# Reshaping an antibody interface with a bacterial DUF1844 protein

The target is a bacterial DUF1844 domain-containing protein, possibly a single domain of it: MENNDQLFIQLMYIFHSSAMVALGKLKNPATDKIERDLEQAKQSIDILEMLKEKTKGNLSPEMSGVLDKFLTELRLNFVDEKNKDLIGS

The starting binder is an antibody Fv: VH: EVQLVESGGGLVQPGGSLRLSCAASGFTTEYYWTHWVRQATGKGLEWVSGIGATGSTYYPDSVKGRFTISRENAKNSLYLQMNSLRAGDTAVYYCARVIIDDYGSDKPKVVWGQGTTVTVSS VL: DIQMTQSPSTLSASVGDRVTITCRASQSISSKLAWYQQKPGKAPKLLIYKASNLASGVPSRFSGSGSGTEFTLTISSLQPDDFATYYCKQWKNGPTFGQGTKVEIK

Predicted starting complex, target first:
Amino acid sequence: MENNDQLFIQLMYIFHSSAMVALGKLKNPATDKIERDLEQAKQSIDILEMLKEKTKGNLSPEMSGVLDKFLTELRLNFVDEKNKDLIGS
Amino acid sequence: EVQLVESGGGLVQPGGSLRLSCAASGFTTEYYWTHWVRQATGKGLEWVSGIGATGSTYYPDSVKGRFTISRENAKNSLYLQMNSLRAGDTAVYYCARVIIDDYGSDKPKVVWGQGTTVTVSS
Amino acid sequence: DIQMTQSPSTLSASVGDRVTITCRASQSISSKLAWYQQKPGKAPKLLIYKASNLASGVPSRFSGSGSGTEFTLTISSLQPDDFATYYCKQWKNGPTFGQGTKVEIK
């Protein structure tokens, strides 16, 4: 795996983790608490979507697959958390 | 326009089992939460299960361990497996779907089926 | 479980009346409350979500208010289509419904 590929993977994990923290799925490392901020989650998801668009045609199938998996997971979790804020089960 | 149709209700003895189905038709999206809600004759509404967009499942204590919600994406269908049925489970069972767009709308849309009747009696 | 108690259980009113229904939670639910309308033999219909927000397609004569433990559904001028049973529902912890308020013609 090339050095740029390794850096891109690190970047994807940074925003995936930021989104998961904001969705309340991981502890916030600054506060050591589970907290939600759906606006922040949306921003991190939007950045990953921007990365997908700007790298279209320039990612290996493996890296493109990881990015797609991250976006699907985060979008589904966002809907679940938004439902809890608007109208619960 | 999403439409929901429940089926699988009927008469069952105490201790028995039934599987309810909820079929969705029309345009659908993967961005939804869905529930089962029941209503005994002349009584109020009671939530009995939910399944989120991620597939996470939720139950009240009254049915936990006896009821299992699931879905089958290929058939656009939701199921409720009901085991160890009691007289107190007698009700009309509705499925309801809450639709939320990707990121934008704060106004949920809720679609209900017409209900299917479960009667638990000796 | 969080219990939801509605009052009154039954309310008689005339077309044009201002109708107020209350819902009390056994513990604070913040603003995690919805109001539903149900007519006999029909599935419920969402009126209000998050205590005060009007659902799509619901007439503006309906409004909701409150937070914490006390919540109110108001119909500013009752119409013939509004004779129904109304339920509140909390969703802070495993959702529970109030027992219902039947609004009847006087």

The site spans two helical stretches of the target, Lys42 to Glu49 and Thr72 to Leu86, and the tail of Ile87, Gly88 and Ser89. Numbering is sequential along each chain. Antibody residues are marked VH or VL, and unmarked residues are the target's. Every structure and binding outcome here comes from computation, not experiment.

## The tail and the Lys82 patch

Step 1 is VH His35→Asp/Gly104→Leu. The histidine, in CDR-H1, rests against Ser89, while the glycine, in CDR-H3, grazes Lys82. Predicted binding is greatly improved, and both mutations enter the working design, the base for subsequent changes. VH Asp35 hydrogen-bonds to Ser89. VH Leu104 meets Lys42 and Phe78, and its backbone and that of VH Tyr103 bond to Lys82. Added packing and hydrogen bonding may both help, but neither mutation can be credited alone.

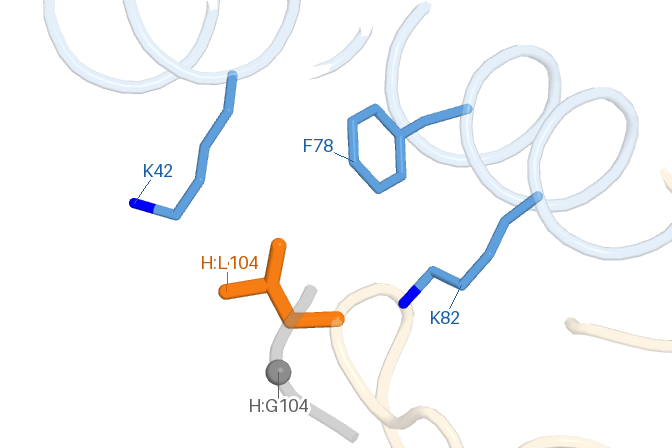
VH Gly104→Leu beside Lys42, Phe78 and Lys82, with the old residue gray, the new one orange and target residues blue. Here and below, any dashes link polar atoms that lie close in one sampled model; the text follows the consensus of the predictions, so the two can differ.

Step 2, VH Asp35→Val, replaces that hydrogen-bond partner of Ser89. Computed binding drops sharply. No reliable pose emerges, but valine's inability to make the bond is a plausible cause.

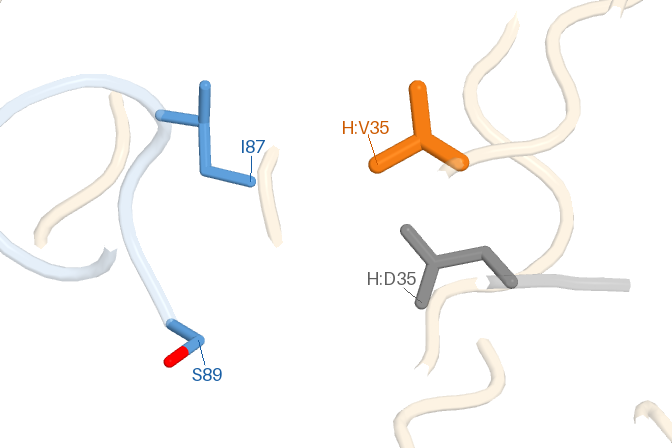
VH Asp35→Val near Ile87 and Ser89.

Step 3, VH Asp35→Gly, removes the same side chain altogether. The predicted loss is large, so aspartate stays. The pose is again uncertain, though together these steps suggest that the polar contact matters more than simply filling or freeing space.

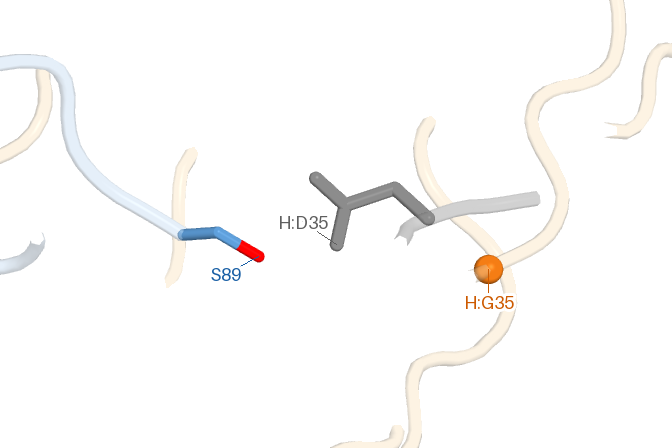
VH Asp35→Gly near Ser89, overlaid on the earlier pose.

Step 4 is VH Asp106→Gly, at a CDR-H3 salt bridge to Lys82. Predicted binding is reduced. Glycine only brushes Leu86, and the backbone bonds from VH Tyr103 and VH Leu104 to Lys82 also vanish. The aspartate, which is retained, probably helps align loop and lysine.

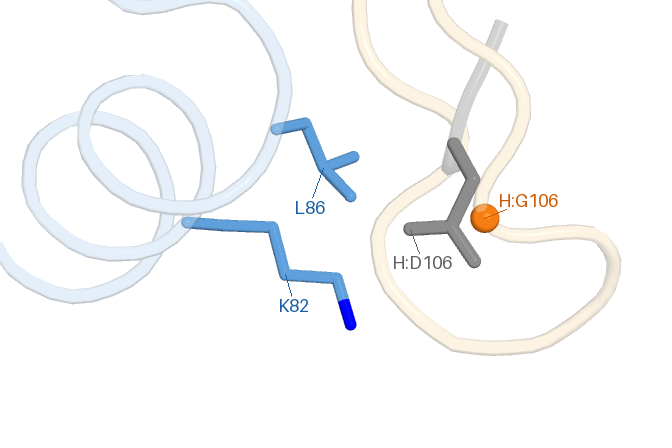
VH Asp106→Gly with Lys82 and Leu86.

## The helix face and its end

Step 5, VH Glu30→Tyr, alters a CDR-H1 residue lying against Leu76. It is predicted to destabilize the complex severely and is discarded. Tyrosine still touches Leu76, but VH Trp33 loses Lys84 and VH Asp35 loses its bond to Ser89. The bulky ring may shift the loop.

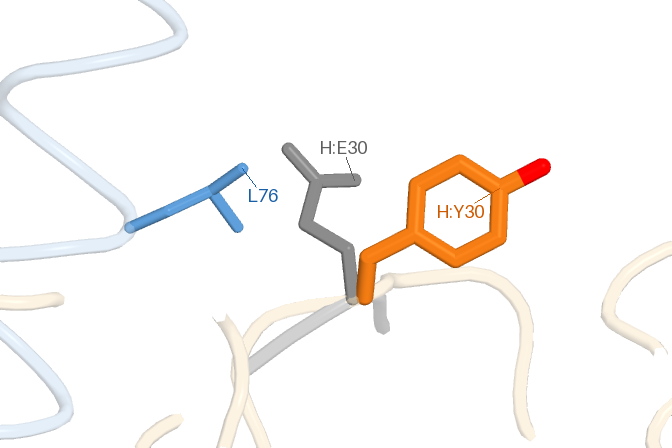
VH Glu30→Tyr beside Leu76.

Step 6 is VL Trp91→Tyr in CDR-L3. Tryptophan contacts Lys84, Leu86, Ile87 and Gly88 and hydrogen-bonds to the Lys84 backbone. Predicted binding is essentially unchanged, and the mutation is not adopted. Tyrosine leaves Lys84, keeps the other contacts and bonds to the Leu86 backbone, apparently an even trade.

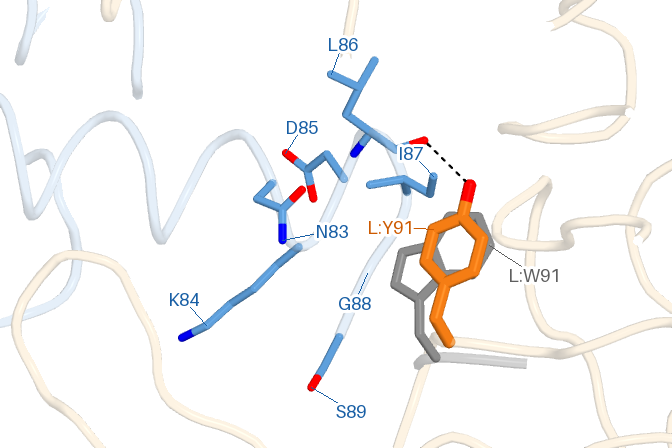
VL Trp91→Tyr with target residues Asn83 through Ser89.

Step 7, VH Tyr31→Phe, takes the hydroxyl off a CDR-H1 ring covering Arg75, Leu76 and Val79. Computed binding goes down, so tyrosine remains. Phenylalanine keeps the same partners, leaving no direct explanation, although VH Leu104 loses its backbone bond to Lys82.

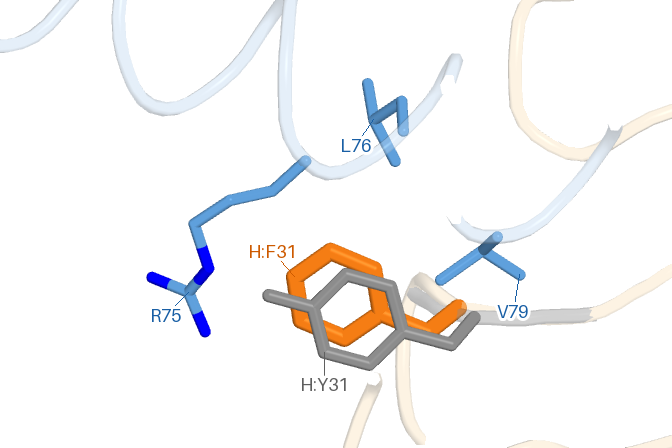
VH Tyr31→Phe against Arg75, Leu76 and Val79.

Step 8, VL Trp91→Phe, returns to the ring touching Lys84 and Leu86 through Gly88. The result is a predicted gain, and it joins the working design. Phenylalanine gives up the hydrogen bond but adds contact with Asp85, while VL Lys50 and Leu86 form a backbone-to-backbone bond. A compact ring without tyrosine's hydroxyl may let this segment settle more snugly.

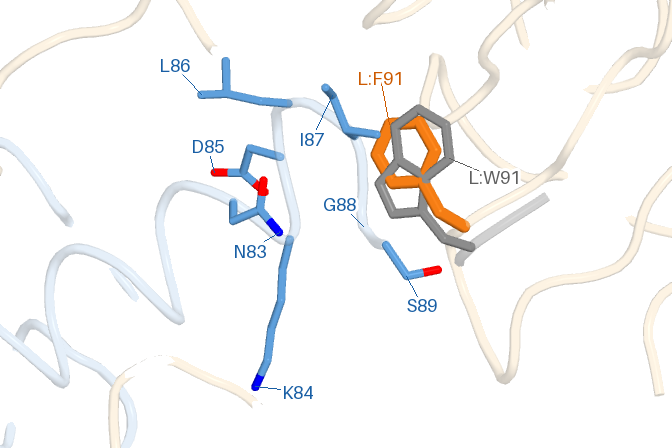
VL Trp91→Phe with target residues Asn83 through Ser89.

## Between the helices

Step 9 is VH Tyr103→Trp. This CDR-H3 tyrosine contacts Ile45, Arg75 and Phe78, hydrogen-bonds to Glu49 and reaches Lys82 through its backbone. Computed binding holds about level, and tyrosine stays. Tryptophan covers Arg75, Phe78 and Val79, and other VH residues gain contact with Leu76 and Val79. That packing may offset the lost hydrogen bonds and VH Leu104 contacts.

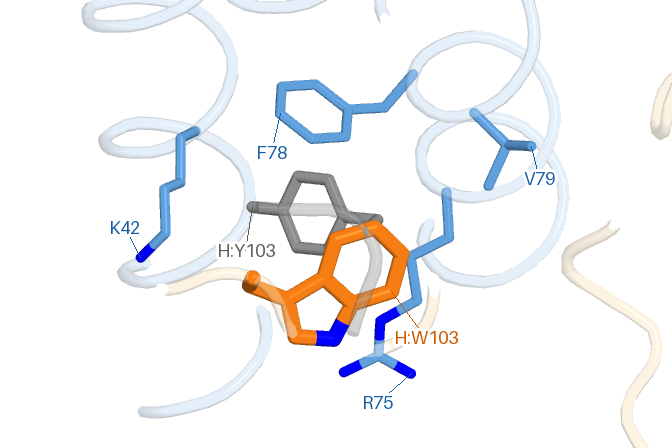
VH Tyr103→Trp with Lys42, Arg75, Phe78 and Val79, the old binder overlaid on the new pose.

Step 10, VH Tyr103→Ile, puts a branched aliphatic side chain at the same bridge between helices. This variant is expected to be a weaker binder and is set aside. Isoleucine reaches only Lys42 and Phe78, and VH Leu104 loses Phe78 and its Lys82 bond. It seems to surrender tyrosine's hydrogen bonds without tryptophan's compensating surface.

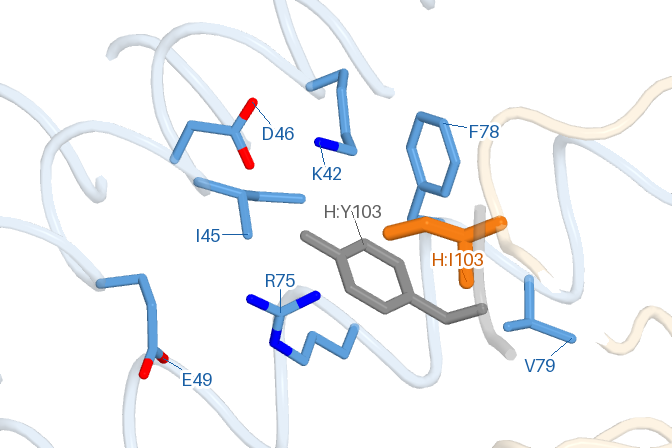
VH Tyr103→Ile among Lys42, Ile45, Glu49, Arg75 and Phe78.

## Around Ile87

Step 11, VL Lys89→Glu, reverses the charge of a CDR-L3 residue that hydrogen-bonds to the backbone of Ile87 and Ser89. Predicted binding is greatly reduced, and lysine is kept. The variant cannot be placed with confidence. Glutamate cannot donate hydrogen bonds to backbone carbonyls, which probably leaves the tail without an anchor.

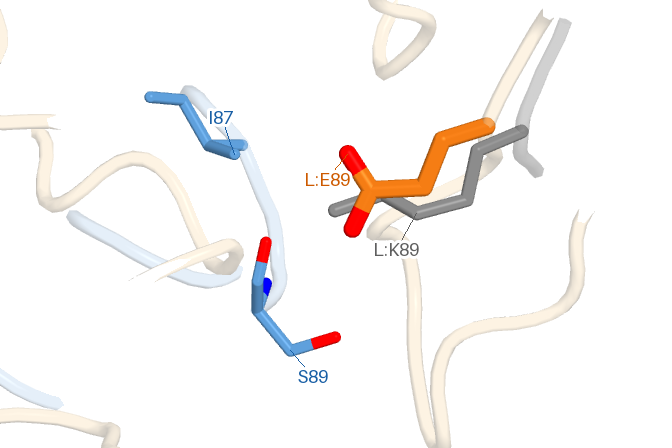
VL Lys89→Glu near Ile87 and Ser89, overlaid on the earlier pose.

Step 12 is VH Val110→Ser, at a CDR-H3 position just within reach of Ile87. A predicted loss follows, so valine stays. Serine makes no lasting target contact, and VH Leu104 slips off Phe78. Valine may support the loop's shape or the nonpolar surroundings of Ile87.

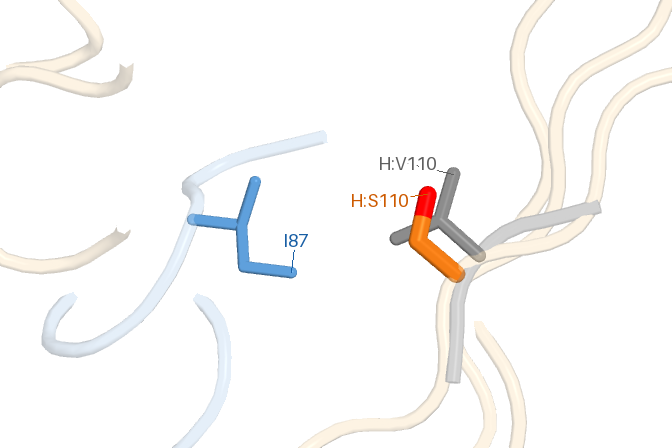
VH Val110→Ser near Ile87.

Step 13, VH Pro108→Gly, changes another CDR-H3 residue, this one seated against Ile87. Computed binding goes down, and the working design keeps proline. Glycine scarcely reaches Ile87, and VH Leu104 again loses Phe78. Proline likely supplies both nonpolar surface and loop stiffness.

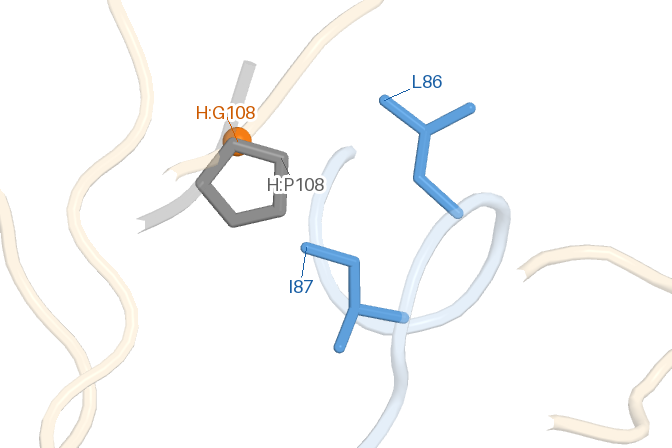
VH Pro108→Gly beside Leu86 and Ile87.

## Around Asn83 and Val79

Step 14 is VH Trp33→Gln, where the CDR-H1 ring leans on Asp80 and Asn83. It is predicted to stabilize the complex and is carried forward. Glutamine hydrogen-bonds to Asn83 and the Gly88 backbone. Its amide, both donor and acceptor, appears to suit this polar spot better than a large ring.

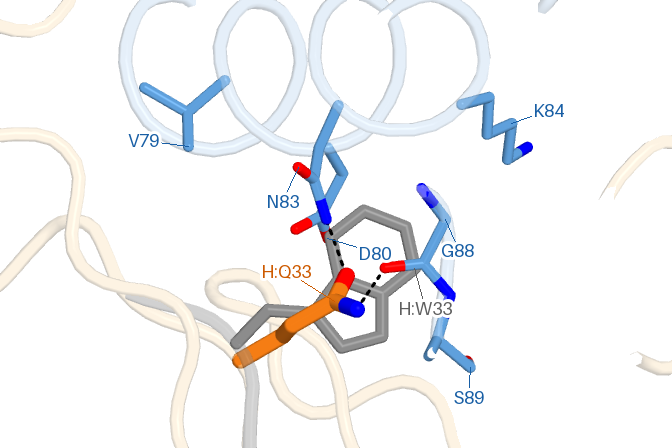
VH Trp33→Gln with Asp80, Asn83, Lys84, Gly88 and Ser89.

Step 15, VH Ile100→Leu, moves the branch point of a CDR-H3 side chain touching Val79. Computed binding goes up, and leucine enters the working design. It still touches Val79, while VH Gln33, VH Ala53 and VH Thr54 gain packing against Asn83, Val79 and Asp80, respectively. Better seating along the helix may outweigh the backbone bonds to Lys82 lost by VH Tyr103 and VH Ser105.

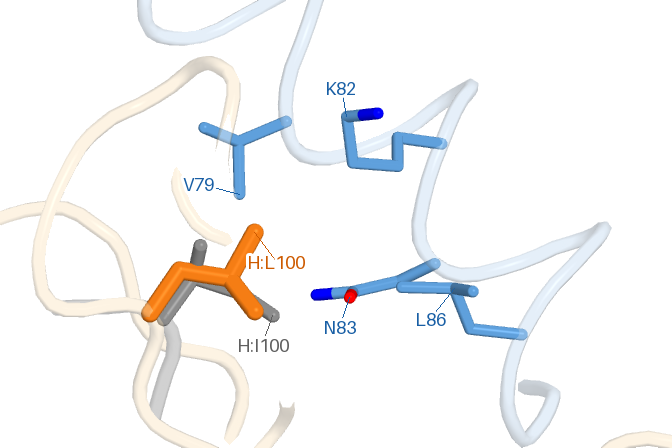
VH Ile100→Leu with Val79, Lys82, Asn83 and Leu86.

Step 16 is VH Gln33→Trp/Val98→Thr. The glutamine bonds to Asn83 and Gly88, and the CDR-H3 valine contacts Ile87. Predicted binding is reduced, and neither mutation is kept. Tryptophan spreads over Asp80, Asn83, Lys84 and Ser89 without those bonds, while threonine still meets Ile87. Step 14 suggests that losing glutamine contributes, but threonine's own effect is unresolved.

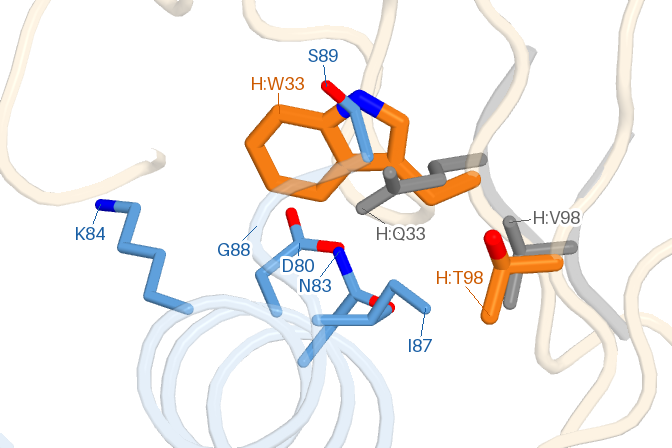
VH Gln33→Trp/Val98→Thr with Asp80, Asn83, Lys84, Ile87, Gly88 and Ser89.

## The whole interface

The best design comes from step 15 and is expected to be a much stronger binder than the start. It carries VH Trp33→Gln/His35→Asp/Ile100→Leu/Gly104→Leu and VL Trp91→Phe.

Its sequence: VH: EVQLVESGGGLVQPGGSLRLSCAASGFTTEYYQTDWVRQATGKGLEWVSGIGATGSTYYPDSVKGRFTISRENAKNSLYLQMNSLRAGDTAVYYCARVILDDYLSDKPKVVWGQGTTVTVSS VL: DIQMTQSPSTLSASVGDRVTITCRASQSISSKLAWYQQKPGKAPKLLIYKASNLASGVPSRFSGSGSGTEFTLTISSLQPDDFATYYCKQFKNGPTFGQGTKVEIK

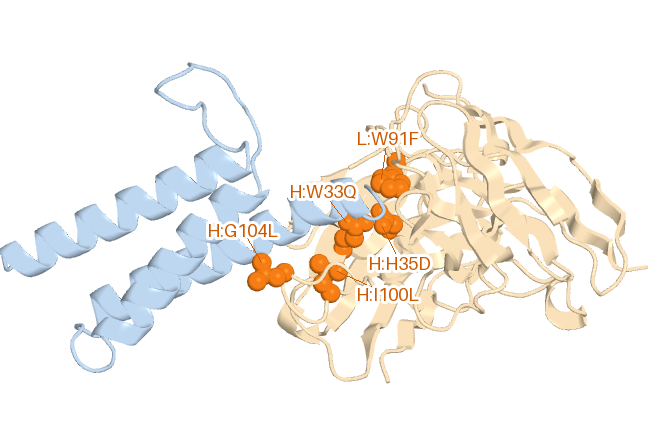
The final complex, with the target pale blue, the binder pale orange and side chains that differ from the start as orange spheres.

Along the helices, the predictions favor nonpolar packing backed by polar anchors. VH Tyr31 and VH Leu100 cover Val79, VH Leu104 meets Phe78, and VH position 103 prefers a large aromatic, tyrosine or tryptophan. VH Asp106 pairs with Lys82, while VH Ala53 and VH Thr54, both untested, hydrogen-bond to Asp80.

Toward the tail, they favor an amide at VH position 33, a donor at VL Lys89 and a plain phenyl ring at VL position 91, with VH Pro108 and VH Val110 preserved. VH Asp35 is also favored, although its Ser89 bond is not evident in the final model.

The predictions argue most strongly against valine or glycine at VH position 35, tyrosine at VH position 30 and charge reversal at VL position 89. They also discourage trimming the tested CDR-H3 side chains to glycine or serine, or removing the hydroxyl of VH Tyr31.